The starting design is a nanobody of 117 residues, modelled against a CheW-like domain-containing protein from Desulfuromonas sp.

Target sequence: MTAKVALLNFGGRDYSLPVDGIRHILQEPELFPLAGLCKGLAGVFLFSGEIVPMVSGDILADGETGGCGKNSYTIVYQSDYGSIGLPIEAAVRIVESQDGSFREATAEDESAVVSHFFQYREHNYPVLDIEKLLTLLSI

Starting nanobody: EVQLVESGGGLVQPGGSLRLSCAASGGIYILDVMGWFRQAPGKEREFVAAIFRRSGSTAYADSVKGRFTISADNSKNTAYLQMNSLKPEDTAVYYCAKTRPRGPDDWGQGTLVTVSS

Predicted complex (target, then binder):
């Protein structure tokens, strides 16, 4: 069995994400917005009797002018910190990992949330590291 | 398997108040959310309120905004739901839920709230 990789757009930028952490994909879940200050979180939504925090689409952007696009779908992802919602701008595309290859980021292309790339056909998709993404919420 | 313990339900007249408690075990995590659902007979379970325990940020269903207040005492690992101006429509079993690092949320057995004359 070959592992699968999801190709998605988060915060206006293309990423890849291993499928084994994805629990479900919802279309436009009802979002209950936060009252009070909570950087990088957009609210909560319900999934199968669970309260799931939604990561803000602009978590990687400047606080004033985030690059959030319109989000039609939400990935429910199992993290080491619990389930989270990842807002994405288009339907996820699933591909076989063996149809591409992984490489470590170089010093020139690594970031706070990207340490690997998935090379697929004509594109390099940064691998979104969900645990590193969530450490940005530690404030 | 007792991980969350709800208490504080009961019978109250319309316009009355109740305070629900949810005592949890375990630590407080980076994305630690505690919240309340409710389910009336024959209806789907619905969201009531949630609190992010590290930041103190809250979310509410529209039907309870302004009447219910969720809070937490992290030293006691406990969340509270203060319910004011109760209506017959608030009658339900109230369930506490808490996110956890791996797997589905934990929730308790519920506490019954009845609002009637």
């Amino acid at each position: 069995m070959t592992a699968k990789v999801a190709l998605l757009n988060f915060g206006g930028r293309d990423y890849s994400l291993p499928v084994d952490g994805i629990r479900h994909i919802l279309q436009e879940p009802e979002l209950f917005p936060l009252a009070g200050l909570c950087k990088g979180l957009a609210g909560v939504f319900l999934f199968s009797g669970e309260i799931v925090p939604m990561v803000s689409g602009d978590i990687l952007a400047d606080g004033e002018t985030g690059g959030c696009g319109k989000n039609s779908y939400t990935i429910v992802y199992q993290s080491d910190y619990g389930s989270i919602g990842l807002p994405i701008e288009a339907a996820v595309r699933i591909v076989e990992s063996q149809d591409g290859s992984f490489r470590e980021a170089t010093a020139e292309d690594e970031s706070a949330v990207v340490s690997h790339f998935f090379q697929y056909r004509e594109h390099n998709y940064p691998v979104l590291d969900i645990e590193k993404l969530l450490t940005l919420l530690s404030i | 398997e007792v991980q969350l313990v709800e208490s504080g339900g009961g019978l109250v007249q319309p316009g009355g108040s109740l305070r629900l408690s949810c005592a949890a075990s375990g630590g407080i995590y980076i994305l630690d959310v505690m919240g309340w659902f409710r389910q009336a007979p024959g209806k789907e379970r619905e969201f009531v309120a949630a609190i992010f325990r590290r930041s103190g940020s809250t979310a509410y269903a529209d039907s309870v905004k302004g009447r219910f207040t969720i809070s937490a005492d992290n030293s006691k690992n406990t969340a509270y739901l203060q319910m004011n101006s109760l209506k017959p429509e608030d009658t339900a079993v109230y369930y506490c839920a808490k996110t956890r690092p791996r797997g589905p949320d934990d929730w308790g057995q519920g506490t019954l709230v009845t609002v009637s004359s």

Residues are numbered sequentially along each chain, not by an antibody scheme. All structures and changes in binding are computational predictions, unconfirmed by measurement.

The nanobody covers a largely hydrophobic surface. In CDR1, I30 rests on target Y81, and L31 on target L134 and L137. Framework residues F37 and F47 together cover target F32, V44, L46 and I51. In CDR2, F52 occupies a patch formed by target L34, L41, V44 and P53, while T58 makes a backbone hydrogen bond with target A35. In CDR3, the P101 backbone hydrogen-bonds to target Q78 and G82, R102 forms a salt bridge with target D80, and D105 lies near the like charge of target E50. This design is the first template, the running best on which mutations are made.

Design 1, V33->Y/A59->W/P104->R, is predicted to bind much more weakly. In the template, V33 grazes target I51, A59 lies against target F32, and P104 against target E50. The mutant cannot be placed reliably, so there are no new contacts to read. Every replacement is larger, making crowding plausible, but no single one can be blamed.

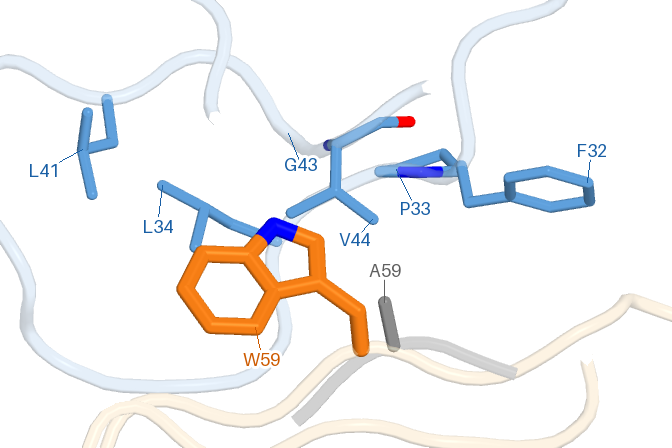
A59->W beside target F32, L34 and V44, with the old side chain in gray, the new one in orange and target residues in blue. The close-ups each come from a single predicted structure, whose polar contacts are dashed; only those that persist from model to model count as bonds in the text.

Design 2 carries V33->F/F52->Y/S57->A, and its predicted affinity is higher. Where valine hardly reached the target, F33 in CDR1 takes over the patch of target L34, L41, V44 and P53. Y52 now sits against target C38 and L41, and A57 keeps serine's contact with target L34. Two aromatic rings probably cover this nonpolar surface better than one, outweighing losses that include the P101 hydrogen bond to target G82. All three mutations pass into the new template.

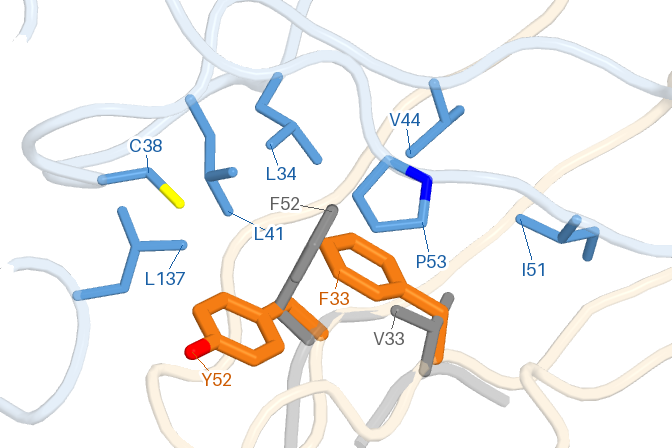
V33->F and F52->Y with target L34, C38, L41, V44 and P53.

In design 3, the CDR2 mutations A50->F/S55->V are expected to reduce affinity sharply. F50 extends beyond alanine's partner, target I51, to target F32 and V44, while V55 gives up a faint contact with target L37. Although some contacts appear elsewhere, F47 loses target V44 and A57 loses target L34. The added ring may compete for surface that its neighbours already cover.

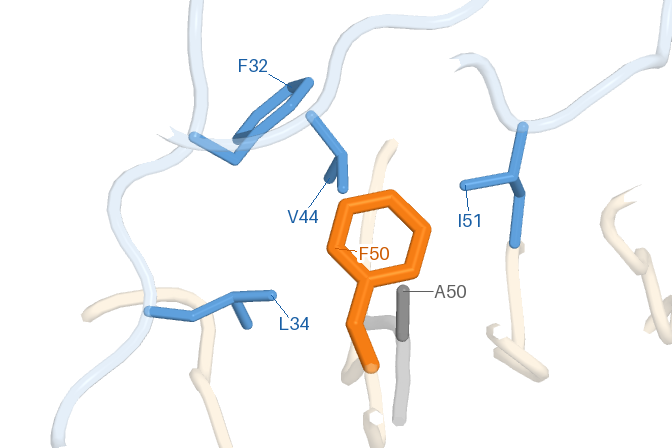
A50->F among target F32, L34, V44 and I51.

Design 4 makes the CDR3 mutation R102->K, leaving predicted affinity about the same. In this template arginine leans on target Q78, which lysine only brushes. The charge is conserved and the packing seems to matter little. The template keeps R102.

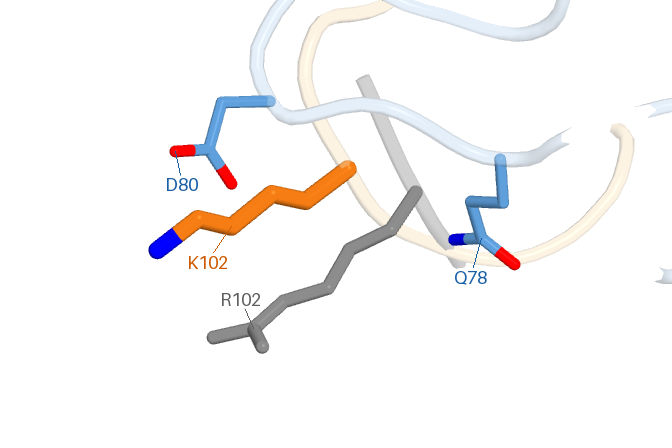
R102->K near target Q78 and D80.

With A59->L/A97->P, design 5 is predicted to bind far more weakly. A59 in CDR2 fits against target F32 and L34, and A97 at the base of CDR3 against target I51. No dependable arrangement emerges for the mutant. Leucine may need more room than is available, or proline may distort the backbone entering the loop.

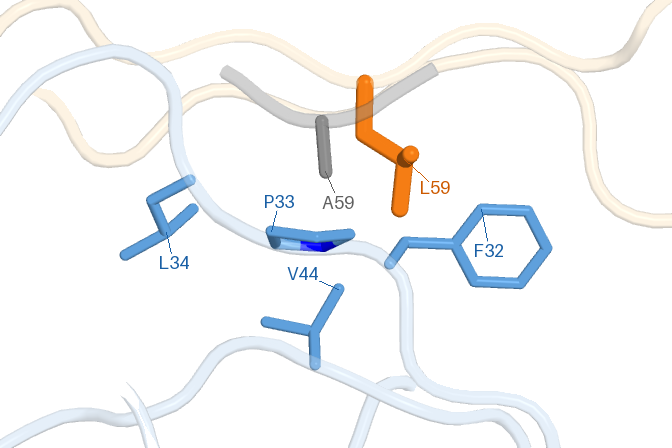
A59->L beside target F32, P33, L34 and V44.

Design 6, D105->E in CDR3, is expected to bind about as well as the template. Aspartate sits close to target E50, whereas the longer glutamate just reaches target S48. It retains the negative charge and finds no substantial partner, which may be why little changes. It is not adopted.

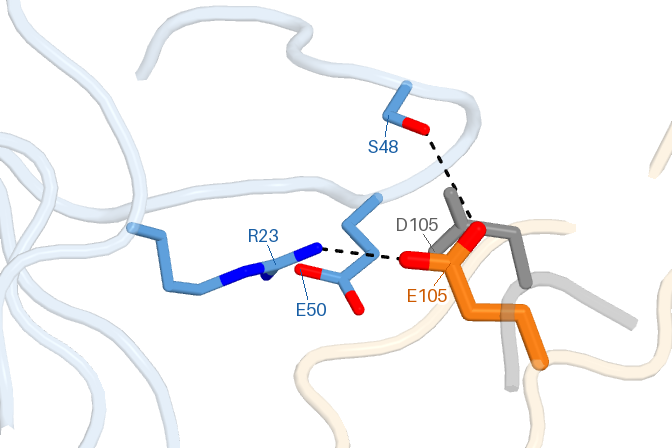
D105->E with target R23, S48 and E50.

Design 7 combines Y52->V/A59->I/P101->Y, and predicted affinity is much lower. The nanobody shifts on the target. Position 52 leaves target C38 and L41 for I139, position 59 trades target F32 for V44, and Y101, like the proline it replaces, makes only light contact around target Q78. F37, F47 and A50 also lose contacts. Removing a ring and adding bulk nearby may upset the seating of CDR2, though the CDR3 mutation could contribute.

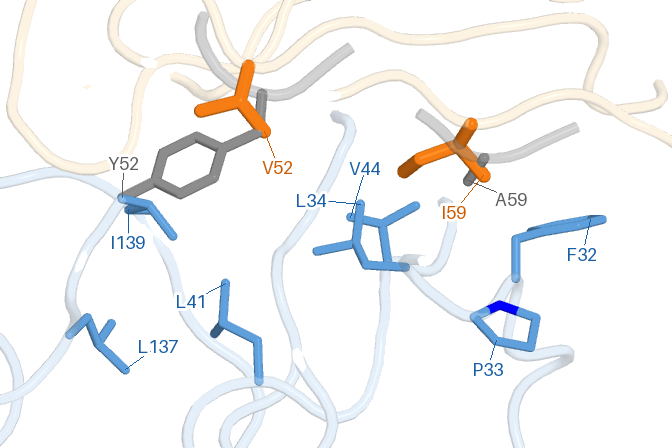
Y52->V and A59->I with target F32, L34, L41, V44 and I139.

Design 8, I30->V/F33->P/R100->Q, is predicted to bind more weakly. I30 lies against target Y81 and S138, but the shorter valine only skims target Y81 and I139. P33 touches target I51 and vacates the patch that phenylalanine filled, while Y52 moves onto target L34 and V44, perhaps partly compensating. Position 100 has little contact either way, so reduced CDR1 packing is the likelier cause.

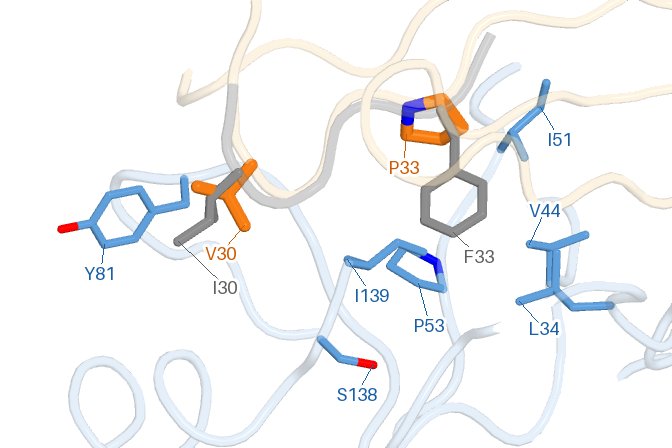
I30->V and F33->P with target L34, V44, I51, P53 and Y81.

Design 9 restores the original serine with A57->S, which is expected to reduce affinity. Serine keeps target L34, adds target C38, and hydrogen-bonds to the backbone of target A35 and L37. These gains do not explain the result, although stripping water from the hydroxyl may cost more than the bonds return. As a lone mutation, it shows that the prediction prefers alanine here, and A57 stays.

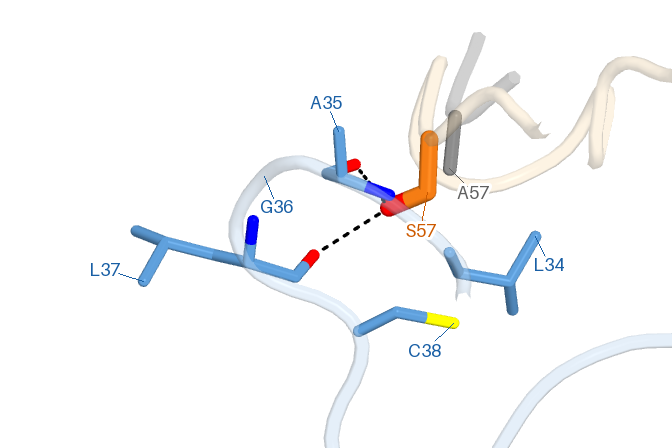
A57->S alongside target L34, A35, L37 and C38.

For design 10, F33->K/T58->G, predicted affinity is far lower. The template has F33 on the hydrophobic patch and T58 paired with the backbone of target A35, but the mutant's placement is uncertain. Lysine would bring a charge onto nonpolar surface, and glycine, though still capable of the backbone bond, could loosen CDR2.

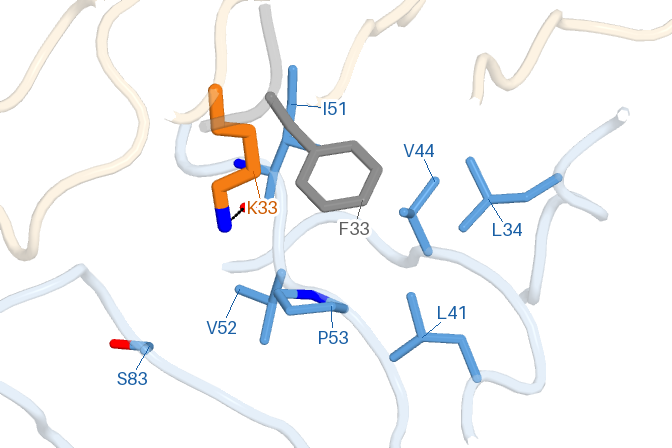
F33->K facing target L34, L41, V44, I51 and P53.

Design 11 introduces I30->L/F33->L/A57->I and is predicted to bind much more weakly. L30 keeps target Y81 but loses S138, L33 reaches target I51 instead of the patch, and I57 exchanges target L34 for a glancing contact with L37. The nanobody also changes position. All the new residues are hydrophobic, which suggests that shape matters as well as nonpolar character.

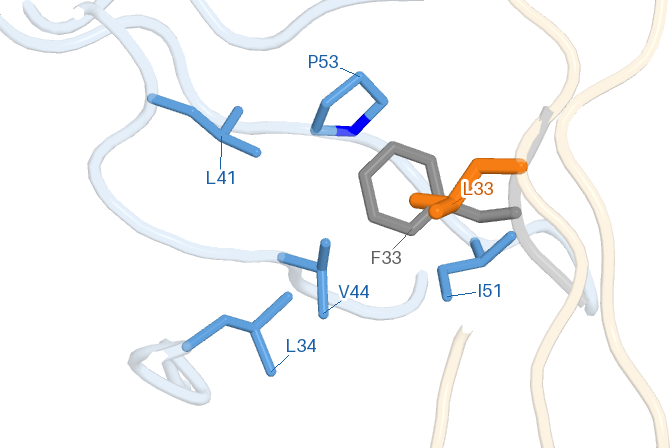
F33->L with target L34, L41, V44, I51 and P53.

In design 12, F33->W/A59->Y/P101->Q is expected to reduce affinity greatly. The model finds no trustworthy binding mode. Larger rings may overfill the spaces where F33 meets the patch and A59 meets target F32 and L34, and losing proline may relax CDR3 near target Q78. Every design so far that enlarges position 59 fares badly, though always alongside other mutations.

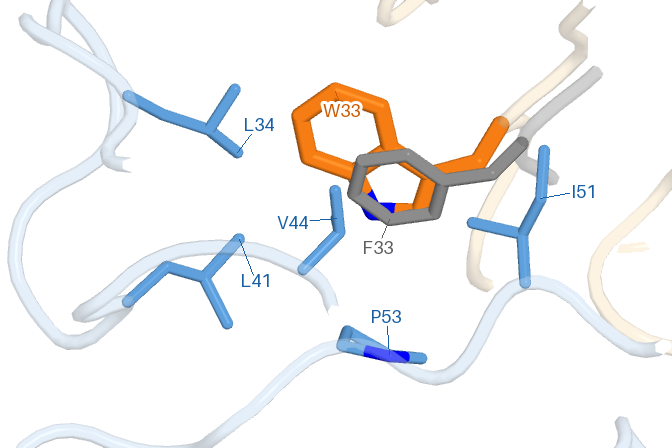
F33->W among target L34, L41, V44, I51 and P53.

Design 13, L31->I/D105->N, is predicted to bind more tightly. In CDR1, I31 keeps target L134 and adds target Y81. In CDR3, neutral N105 settles against target E50, plausibly relieving repulsion between two carboxylates. P101 regains its backbone bond to target G82, and F37 and T99 replace A50 and A97 against target I51. Either mutation could supply the gain, and both enter the template.

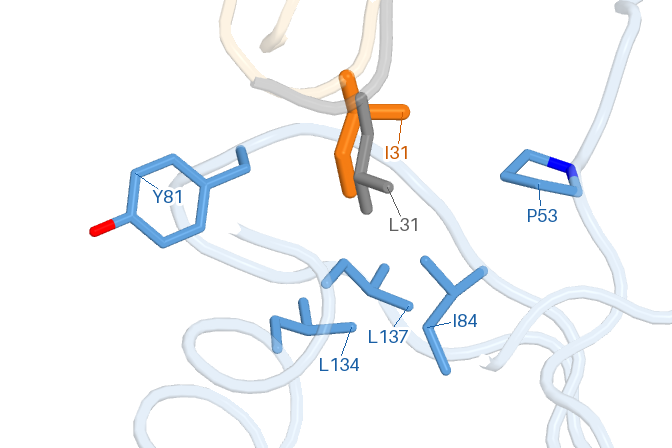
L31->I near target P53, Y81, I84, L134 and L137.

Design 14 applies S55->G/R102->K/N105->D, and its predicted affinity is lower. Glycine removes the S55 hydrogen bond to the backbone of target L37. Lysine loses the salt bridge that R102 makes with target D80 in this template. D105 bonds to the backbone of target I51 but returns a negative charge to the neighbourhood of target E50. Any of these could matter, since R102->K was tolerated only in a template lacking that salt bridge.

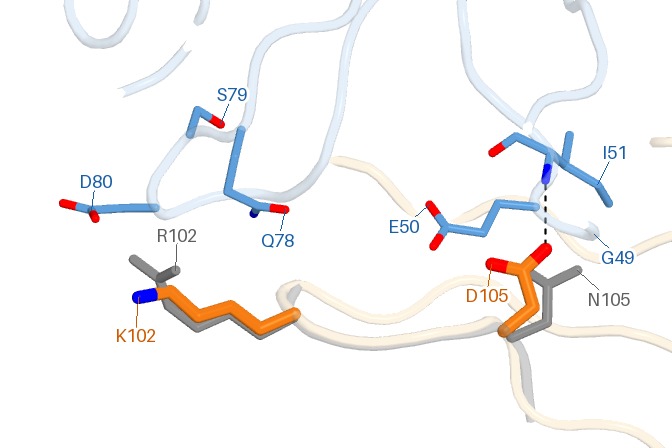
R102->K and N105->D with target E50, I51, Q78 and D80.

With I31->L/N105->P, design 15 shows essentially no change in predicted affinity. L31 holds target Y81 but loses L134, while proline rests on target E50 as asparagine did. This is consistent with position 105 benefiting from the absence of charge more than from an amide in particular. Design 13 remains the template.

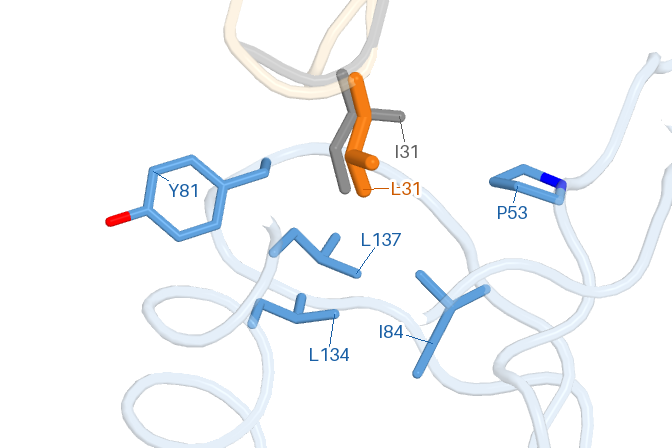
I31->L beside target Y81, I84, L134 and L137.

Design 16 makes the CDR1 mutation Y29->S, which is expected to enhance affinity. Neither residue has a persistent contact with the target, but next door I30 gains target L137 and I31 gains target I84. The effect is probably indirect, with the smaller side chain letting the loop settle closer. This becomes the template.

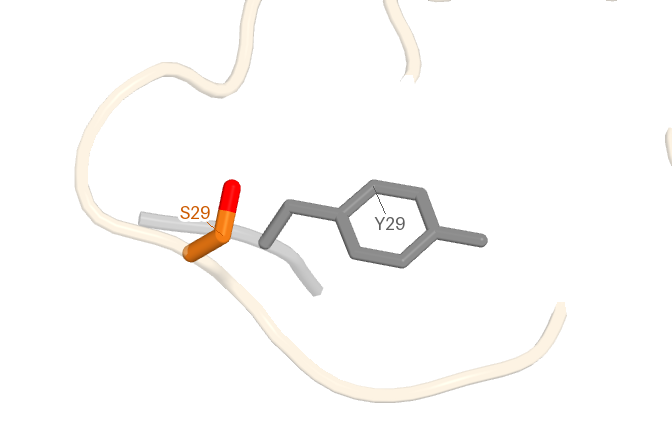
Y29->S, with no target residue near enough to be drawn.

Design 17, F33->D, is predicted to bind far more weakly. Phenylalanine spans target L34, L41, V44, I51 and P53, whereas aspartate holds none of them. The nanobody shifts, and I30 loses target Y81 and L137. This mutation isolates the importance of position 33, where a short, charged side chain presumably can neither fill the patch nor tolerate burial.

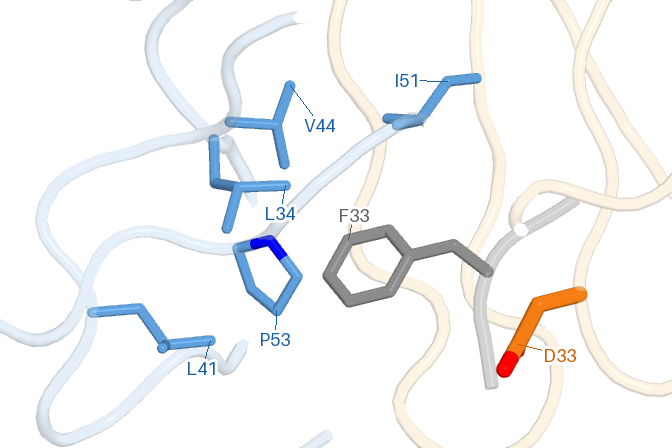
F33->D with target L34, L41, V44, I51 and P53.

The best design overall is design 16, which carries Y29->S/L31->I/V33->F/F52->Y/S57->A/D105->N. It is predicted to bind much more tightly than the start, and its interface is modelled with confidence.

Final nanobody: EVQLVESGGGLVQPGGSLRLSCAASGGISIIDFMGWFRQAPGKEREFVAAIYRRSGATAYADSVKGRFTISADNSKNTAYLQMNSLKPEDTAVYYCAKTRPRGPNDWGQGTLVTVSS

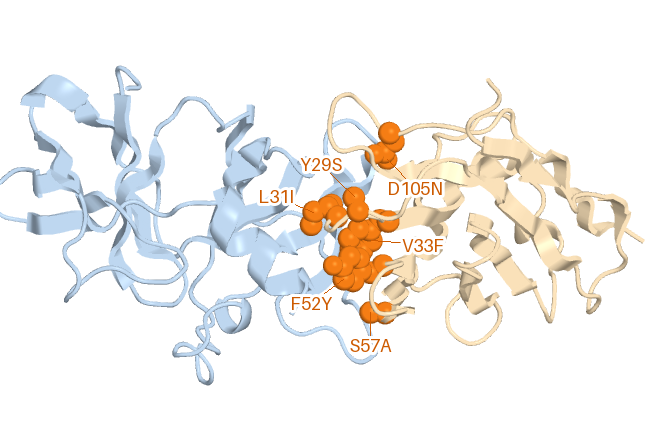
The whole final complex, with the target in pale blue, the nanobody in pale orange and side chains that differ from the start as orange spheres.

Against this target, the predictions favor a closely fitted hydrophobic face centred on binder F33, over target L34, L41, V44, I51 and P53. Aromatic Y52 covers neighbouring target C38 and L41, and framework F37 and F47 extend the face across target F32 and L46. Isoleucines at 30 and 31 pack around target Y81, apparently helped by a small residue at 29. Alanine suits positions 57 and 59 beside target L34, while the backbones of T58 and P101 supply hydrogen bonds to target A35, Q78 and G82. Next to target E50, a neutral residue at 105, such as asparagine or proline, appears preferable to an acid.

The predictions most directly disfavor aspartate at 33 and serine at 57. Combined mutations also argue, less firmly, against any other tested replacement for F33, even a hydrophobic or aromatic one, and against added bulk at 50, 57 or 59.